An exposed phenylalanine on a helix marks the binding site of this target, a type II toxin-antitoxin system RelE/ParE family toxin from Lachnospiraceae. The starting design, a 91-residue minibinder, covers that ring and pairs with a nearby target strand. All structures and outcomes here are computed, not measured.

Target: MFGGNAALATSLFARINAMQQASVIKDIVMMPTFHFHKLSGNMDGFFAIDVKTRRDLWRIIIQPLDENEEPYDPCNIDEIAGVVRIVEVKEVSKHYE

Starting binder: MIVRLGSLKGDLEFAFPVKKSDGKKLNFVYLVFEDGKLNVFFIKKNGSIAEKYEIDASSIKFKSYEDGIEMITSKFIFEIEDDEILVERLN

Predicted starting complex, target first:
Amino acid sequence: MFGGNAALATSLFARINAMQQASVIKDIVMMPTFHFHKLSGNMDGFFAIDVKTRRDLWRIIIQPLDENEEPYDPCNIDEIAGVVRIVEVKEVSKHYE
Amino acid sequence: MIVRLGSLKGDLEFAFPVKKSDGKKLNFVYLVFEDGKLNVFFIKKNGSIAEKYEIDASSIKFKSYEDGIEMITSKFIFEIEDDEILVERLN
């Protein structure tokens, strides 16, 4: 359970704010401190950013969505990062893959 | 960007003590994000629930400041600073 750490909670909200302020997902991909990266396996098409720090194992799991609020399939982040204006936060978890 | 929270998995819950200068009757604001909703519980000093609200999470905006964060909803603005919370009611 995440909610017992106020510093992590505040950072989570700040990261959501940063995504809300971004024009396109590329703005998030380019933020070095967020450590944006692709997930694999059963999480193909999902991406992670750090909630707070790299050493915290907490991640925000996000999925890019198109103009119809549908997932990209295939999801080629390099091709779409400049045009994705909608993301869904799927999970906040301590594990990464 | 538009950030959707509508299908967030798991229980994501937070408890923030109410800043002393604001709340005489309230002790905590308890926030639960679940199934695309933000459930807000105002907890009295005796531990009982004073008020409960259910807010559509898709409308929530966050504003980050140097020393805190503001969560803006359809019914409340929550100002979180130093791990404490102030609540402004929007009618």
């Amino acid at each position: 359970m995440f909610g017992g750490n106020a510093a992590l909670a505040t950072s989570l909200f700040a990261r959501i704010n940063a995504m809300q302020q971004a024009s396109v997902i590329k703005d998030i991909v380019m933020m070095p401190t967020f450590h944006f990266h692709k997930l694999s396996g059963n999480m193909d098409g999902f991406f992670a950013i750090d909630v707070k720090t790299r050493r915290d194992l907490w991640r925000i799991i996000i999925q890019p969505l198109d103009e119809n609020e549908e997932p990209y399939d295939p999801c080629n982040i390099d091709e779409i990062a400049g045009v994705v204006r909608i993301v869904e936060v799927k999970e906040v978890s301590k594990h990464y893959e | 960007m538009i950030v959707r929270l509508g299908s967030l998995k798991g229980d994501l819950e937070f408890a923030f003590p109410v800043k002393k200068s604001d709340g005489k009757k309230l002790n905590f604001v308890y926030l639960v994000f679940e199934d695309g909703k933000l459930n807000v519980f105002f907890i009295k000093k005796n531990g009982s629930i004073a008020e409960k609200y259910e807010i559509d999470a898709s409308s929530i905006k966050f504003k980050s400041y140097e020393d805190g964060i503001e969560m803006i909803t359809s019914k409340f603005i929550f100002e979180i600073e130093d791990d404490e919370i102030l609540v402004e009611r929007l009618n």

Each trial changes the parent sequence, meaning the best design so far. Residues spelled out in full belong to the binder, and those with three-letter names belong to the target unless marked otherwise.

Q: Does predicted binding rise after changing lysine 9 to serine, in a loop that pairs backbones with Lys90?

A: No, it stays about flat. Serine keeps the pairing and adds a hydrogen bond to the Lys90 backbone, but binder Ser7 loses its bond to Lys90, perhaps cancelling the gain.

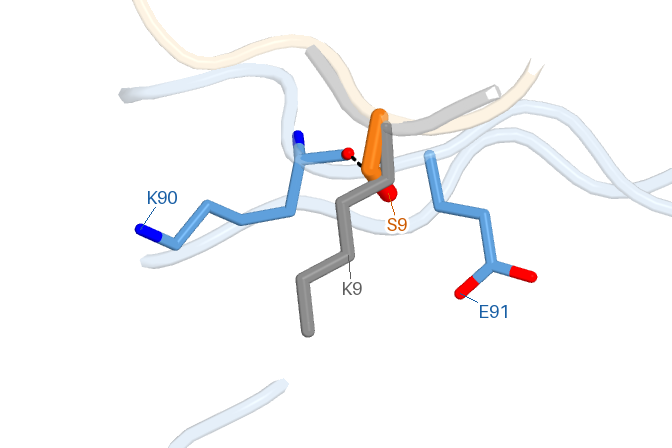
Lysine 9 (gray) to serine (orange), with target Lys90 and Glu91 in blue. Only one of the repeated predictions is pictured each time, with dashes for its possible hydrogen bonds; the discussion ignores those that don't recur across predictions.

Q: How do methionine 1 to glutamate and serine 64 to glutamate rate together? The methionine nestles among Met19, Ala22, Val24, Ile25, Arg85 and Val87, while the serine grazes Ala14 and Asn17.

A: Harmful to predicted binding, most likely. No reliable arrangement of the complex emerges, possibly because a charge suits methionine's largely nonpolar pocket poorly.

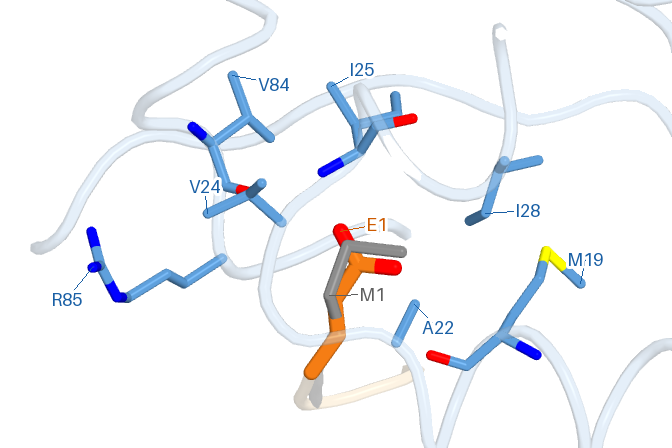
Methionine 1 to glutamate, with Met19, Val24 and Ile25.

Q: Would valine 3 to isoleucine with lysine 9 to aspartate mature affinity? The valine, on the first strand, touches Met19, Gln20 and Val87, and the lysine pairs with Lys90.

A: No, predicted affinity stays about level. Isoleucine loses Val87, and aspartate loses the pairing and sits near the similarly charged Glu91. These contacts do not explain the tolerance.

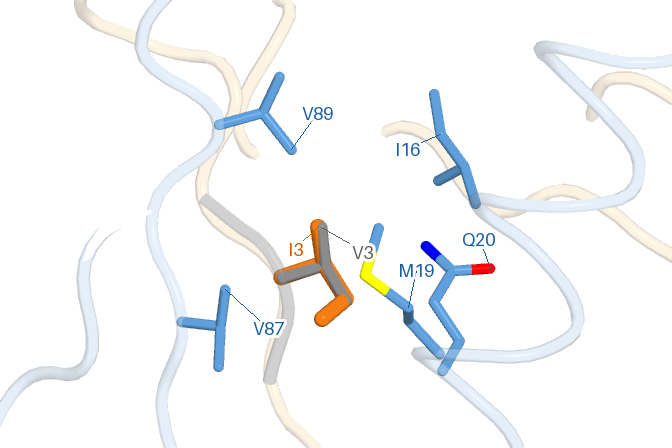
Valine 3 to isoleucine, with Met19, Gln20 and Val87.

Q: Can methionine 1 to glutamate, in the pocket, with leucine 12 to isoleucine, in a loop against Val92, out-bind the parent sequence?

A: No, it is predicted to fall short, and its placement is uncertain. Glutamate is again suspect, though this trial cannot separate the changes.

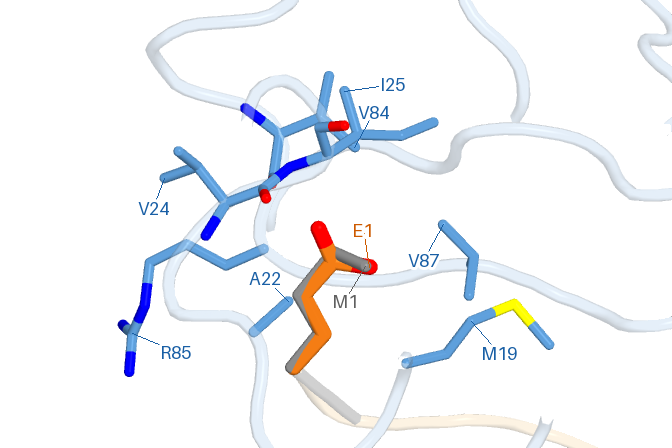
Methionine 1 to glutamate, with Ala22, Val24 and Val87.

Q: How does binding compare after methionine 1 to glutamine, in the pocket, and leucine 8 to serine, in the loop against Val89 and Glu91?

A: It is modelled as weaker, with no dependable docked structure. Both changes replace greasy side chains with polar ones, so either could cost packing.

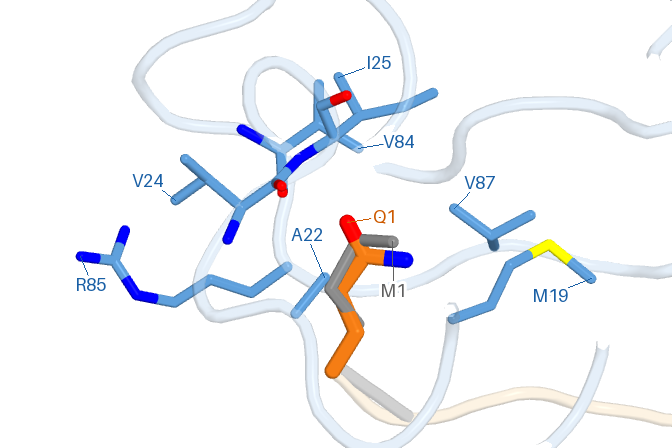
Methionine 1 to glutamine, with Met19, Ile25 and Val87.

Q: Does binding rise after phenylalanine 33 to methionine and phenylalanine 62 to valine? Both strand residues press on the exposed Phe13, and the latter also meets Ile16, Asn17 and Gln20.

A: No, predicted binding falls, and the binder cannot be placed with confidence. Removing both rings plausibly leaves Phe13 poorly covered.

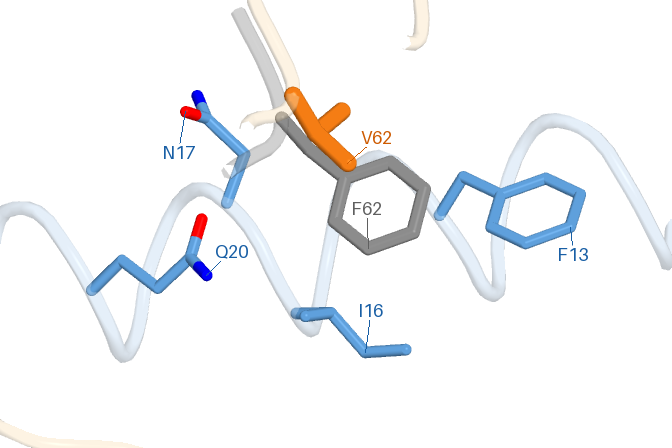
Phenylalanine 62 to valine, with Phe13, Ile16 and Asn17.

Q: How does valine 3 to alanine rate, at the strand position touching Met19, Gln20 and Val87?

A: Beneficial to predicted binding, most likely, and it is carried forward. Alanine loses Val87 but gains a backbone hydrogen bond to Gln20, while binder Leu5 reaches Ile16. A smaller side chain may let the strand settle differently.

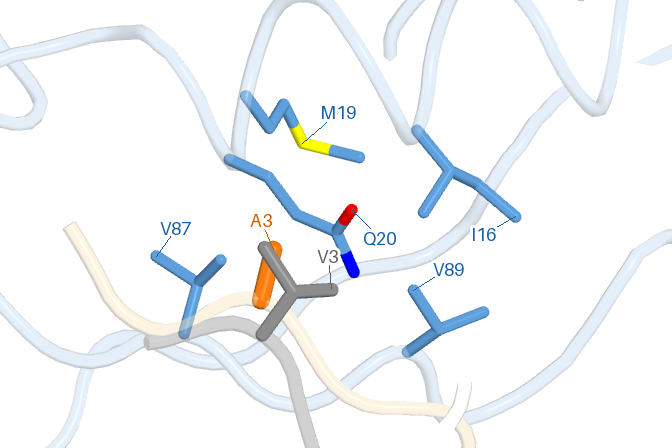
Valine 3 to alanine, with Ile16, Met19 and Gln20.

Q: Would methionine 1 to glutamate alone mature affinity? Methionine still fills its pocket, with backbone bonds to Gln20 and Ala22.

A: No, it sharply erodes predicted affinity, leaving no trustworthy placement. This change is enough by itself, probably because burying a carboxylate among nonpolar groups is costly.

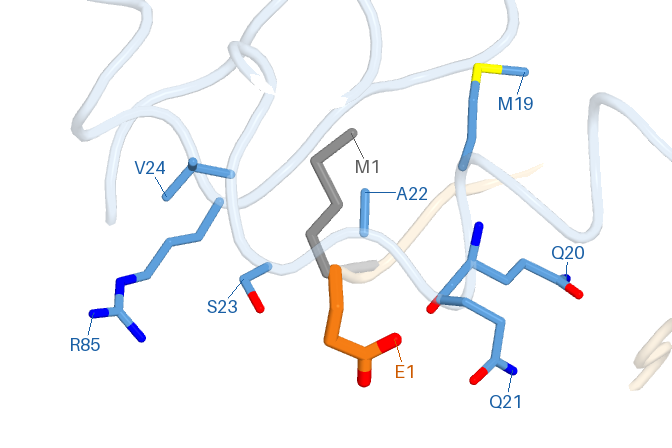
Methionine 1 to glutamate, with Met19, Ala22 and Val24.

Q: Can leucine 12 to tyrosine with isoleucine 69 to valine out-bind the parent sequence? The leucine touches Phe2 and Val92, and the isoleucine, on a strand, touches Thr10, Phe13 and Ala14.

A: No, it falls short in the prediction. Tyrosine keeps only Val92, valine loses Ala14, and binder Phe14 leaves Phe2. Thinner packing around Phe2 may contribute.

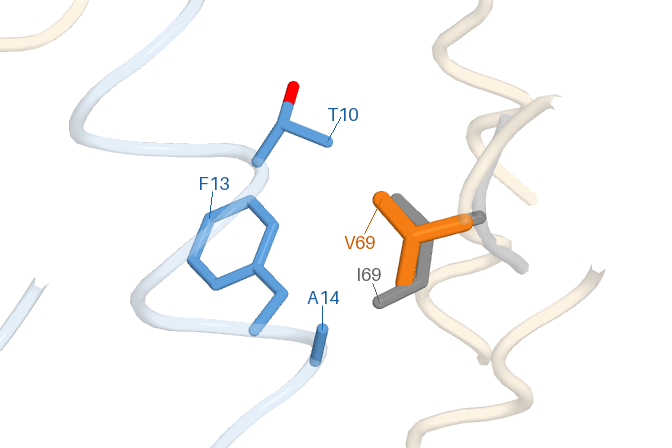
Isoleucine 69 to valine, with Thr10, Phe13 and Ala14.

Q: How does binding compare when isoleucine 69 to valine, facing that same helix, accompanies glycine 10 to serine, a loop position without steady contact?

A: It is predicted to be tighter, and both changes are kept. Serine rests against Val92, valine retains Thr10 and Phe13, and binder Arg4 gains Leu65, Ile86 and Glu88 as packing partners. Added contact along the target strand may help, though neither change is isolated.

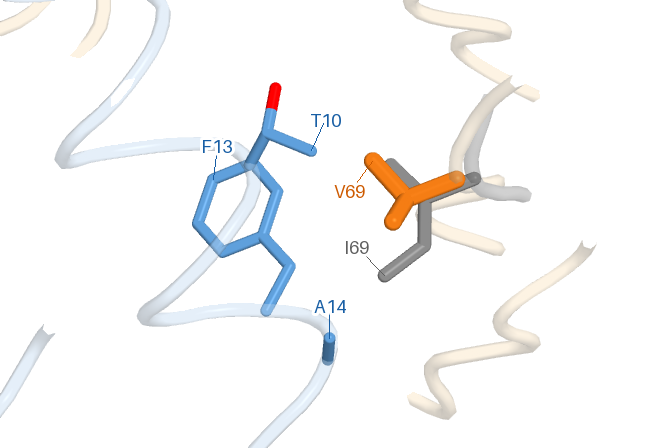
Isoleucine 69 to valine, beside Thr10, Phe13 and Ala14.

Q: Does binding rise after serine 7 to alanine and isoleucine 60 to alanine, both in loops? The serine hydrogen-bonds to Glu88, and the isoleucine brushes Gln20.

A: No, computed binding falls. Alanine 60 gains a backbone bond to Gln20, but alanine 7 loses the bonds to Glu88, suggesting that the hydroxyl is useful.

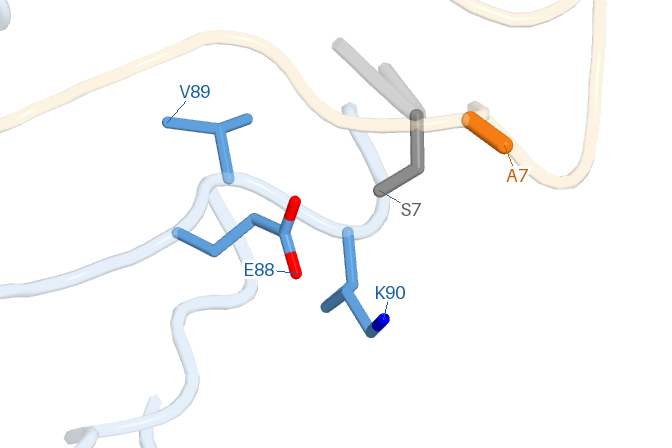
Serine 7 to alanine, with Glu88, Val89 and Lys90.

Q: How do methionine 1 to glutamate, in the pocket, and alanine 3 to valine rate together? The alanine now only skims Met19, Gln20, Val87 and Val89.

A: Very harmful to predicted binding, most likely, with no credible complex. The glutamate could account for this, given its effect alone.

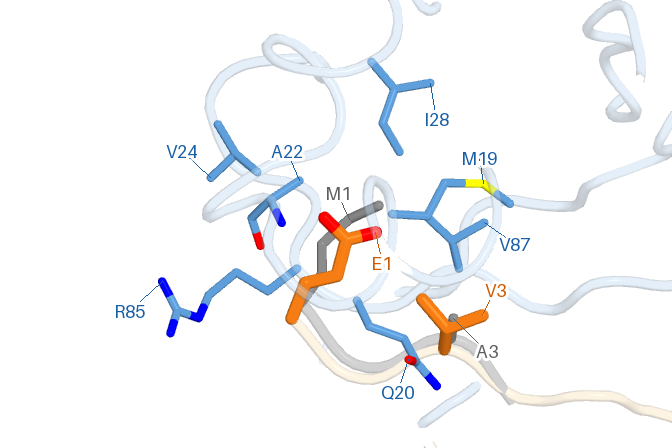
Methionine 1 to glutamate and alanine 3 to valine, with Met19, Gln20 and Val87.

Q: Would serine 10 to glycine with phenylalanine 14 to leucine mature affinity? The serine touches Val92, and the phenylalanine, on the second strand, touches Ala9 and Leu12.

A: No, predicted affinity drops steeply. Glycine loses Val92, as does the backbone of binder Lys9, while leucine meets Phe2, Ala9 and Phe13. A looser loop, the missing ring or both may be responsible.

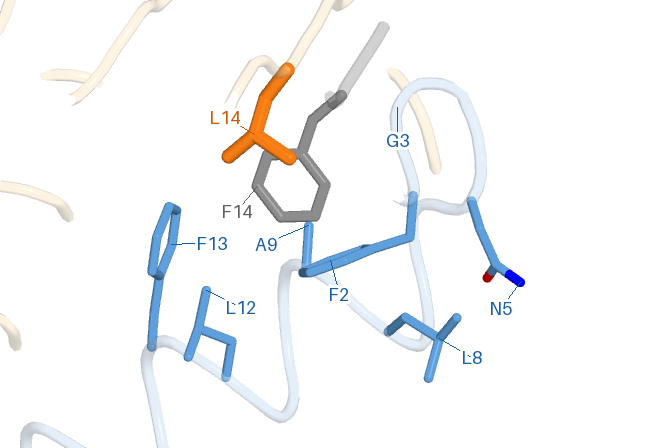
Phenylalanine 14 to leucine, with target Phe2, Ala9, Leu12 and Phe13.

Q: Can phenylalanine 28 to serine with glutamate 88 to lysine out-bind the parent sequence? Both lie on strands, the former against Phe2 and the latter without a steady partner.

A: No, the prediction is roughly a tie. Neither new residue holds a contact, suggesting that both positions are peripheral.

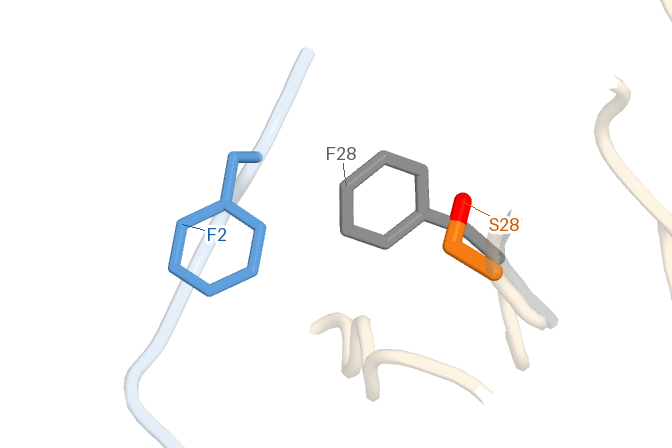
Phenylalanine 28 to serine, with Phe2.

Q: How does binding compare after phenylalanine 16 to leucine and lysine 63 to tyrosine, both on strands? The phenylalanine lies against Ala6 and Ala9, and the lysine grazes Asn17.

A: It is modelled as tighter, and both changes are kept. Leucine retains Ala6, and tyrosine still hardly reaches Asn17. Binder Phe14 gains Leu8, binder Ile80 gains Ala9, and the backbone of binder Ala15 bonds to Asn5. The pair may seat the sheet better against the helix.

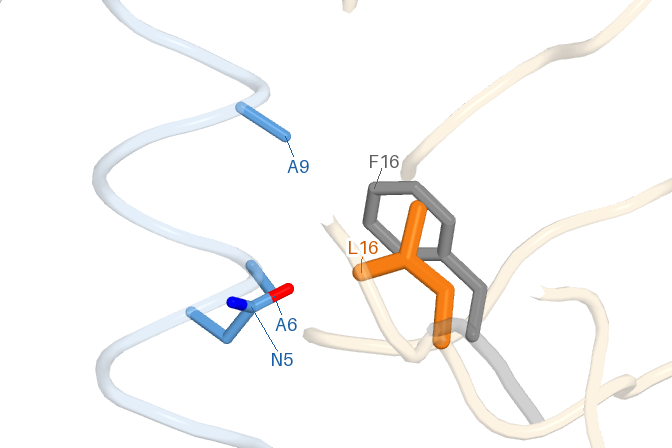
Phenylalanine 16 to leucine, with Asn5, Ala6 and Ala9.

Q: Does binding rise after lysine 9 to asparagine, where the backbone now pairs with Lys90 and Val92?

A: No, predicted binding stays about flat. Both bonds survive, consistent with a position where the side chain matters little.

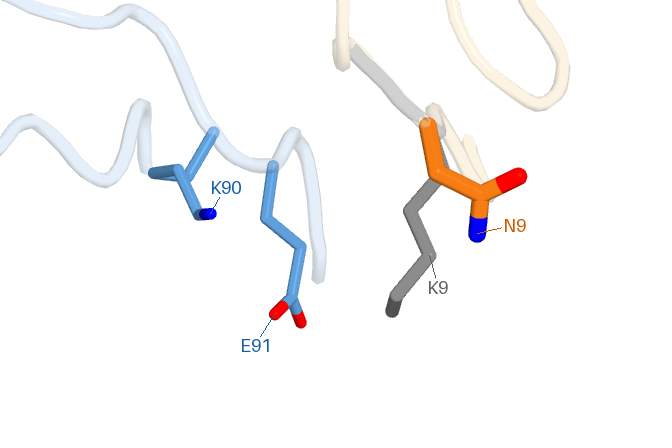
Lysine 9 to asparagine, with Lys90 and Glu91.

Q: How does serine 64 to glutamate rate alone, with this strand residue now resting on Ala14 and Asn17?

A: Harmful to predicted binding, most likely. Glutamate keeps only Ala14, and binder Ala15 loses its bond to Asn5. A longer, charged side chain may fit poorly so near the helix.

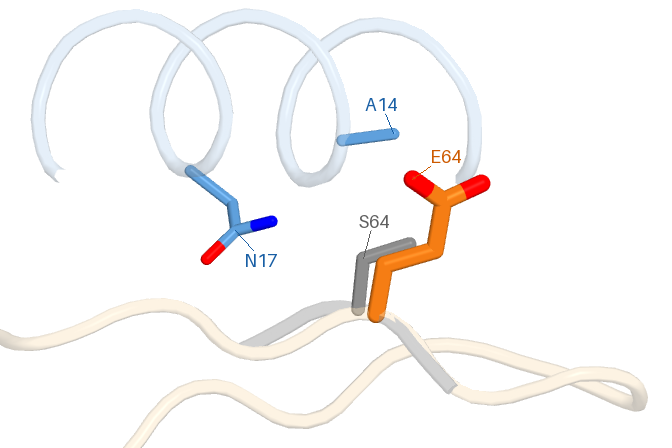
Serine 64 to glutamate, with Ala14 and Asn17.

Q: Would valine 69 to isoleucine mature affinity, with the valine now touching Thr10, Phe13 and Ala14?

A: No, it erodes predicted affinity. Isoleucine keeps those partners and Phe13 gains packing, but binder Ser64 loses Ala14 and Asn17, and binder Ala15 loses Asn5. The extra carbon may prop the sheet away from the helix.

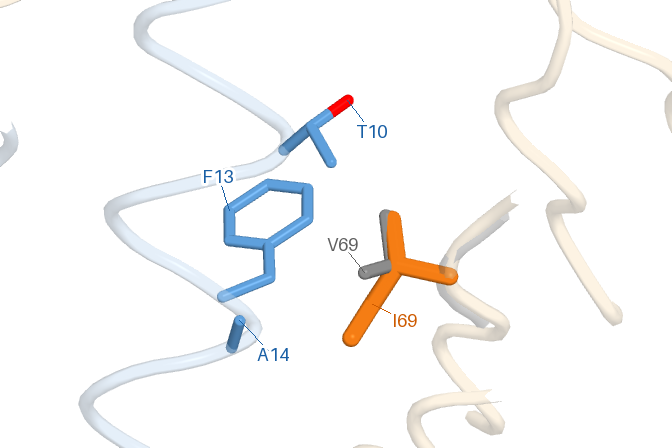
Valine 69 to isoleucine, with Thr10, Phe13 and Ala14.

Q: Can leucine 12 to phenylalanine with alanine 15 to methionine out-bind the parent sequence? The leucine touches Leu8, Trp58 and Val92, while the alanine, on the second strand, touches Phe2 and bonds to Asn5.

A: No, it is predicted to fall far short. Phenylalanine adds target Leu12, but methionine trades Phe2 and Asn5 for target Met1. Binder Ser10 also loses Val92, and binder Phe14 loses Leu8. The combined bulk probably displaces its neighbours.

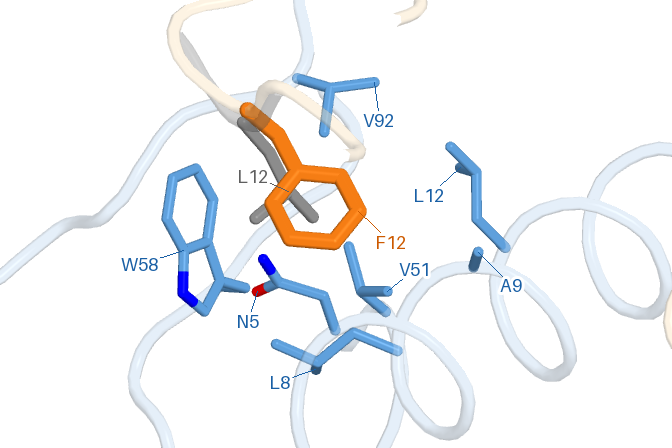
Leucine 12 to phenylalanine, with target Leu8, Leu12, Trp58 and Val92.

The best design carries valine 3 to alanine, glycine 10 to serine, phenylalanine 16 to leucine, lysine 63 to tyrosine and isoleucine 69 to valine. It is predicted to bind far better than the start, with a confidently modelled interface.

Final binder: MIARLGSLKSDLEFALPVKKSDGKKLNFVYLVFEDGKLNVFFIKKNGSIAEKYEIDASSIKFYSYEDGVEMITSKFIFEIEDDEILVERLN

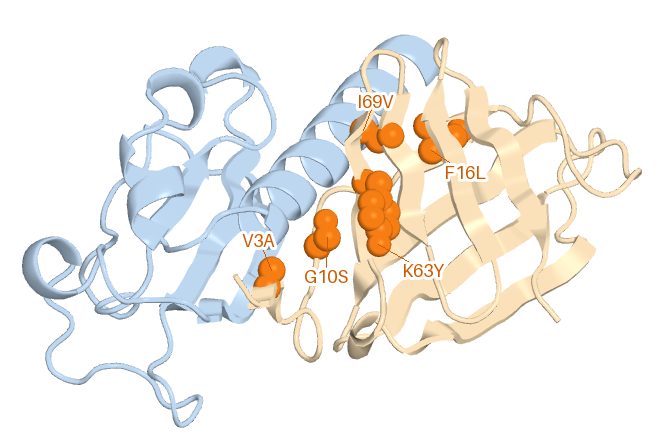
The final complex, with the target pale blue, the binder pale orange and changed side chains as orange spheres.

The predictions favor methionine at binder position 1, filling the pocket around Met19, Val24 and Ile25. They favor backbone pairing along the target from Arg85 to Val92, supported by salt bridges from binder Arg4 to Glu69 and Glu88 and a hydrogen bond from binder Ser7 to Glu88. Nonpolar cover comes from binder Leu12 by Trp58, binder Phe14 by Leu8 and Ala9, and binder Phe62 on Phe13, although these positions, like position 7, are changed only alongside others.

Compact side chains are favored at several close approaches: alanine 3, serine 64, valine 69 and, less certainly, serine 10 and leucine 16. Binder positions 9, 28 and 88 appear tolerant. The predictions argue against glutamate at position 1 above all, and also against glutamate at 64, isoleucine at 69 and added bulk at 12 and 15 together.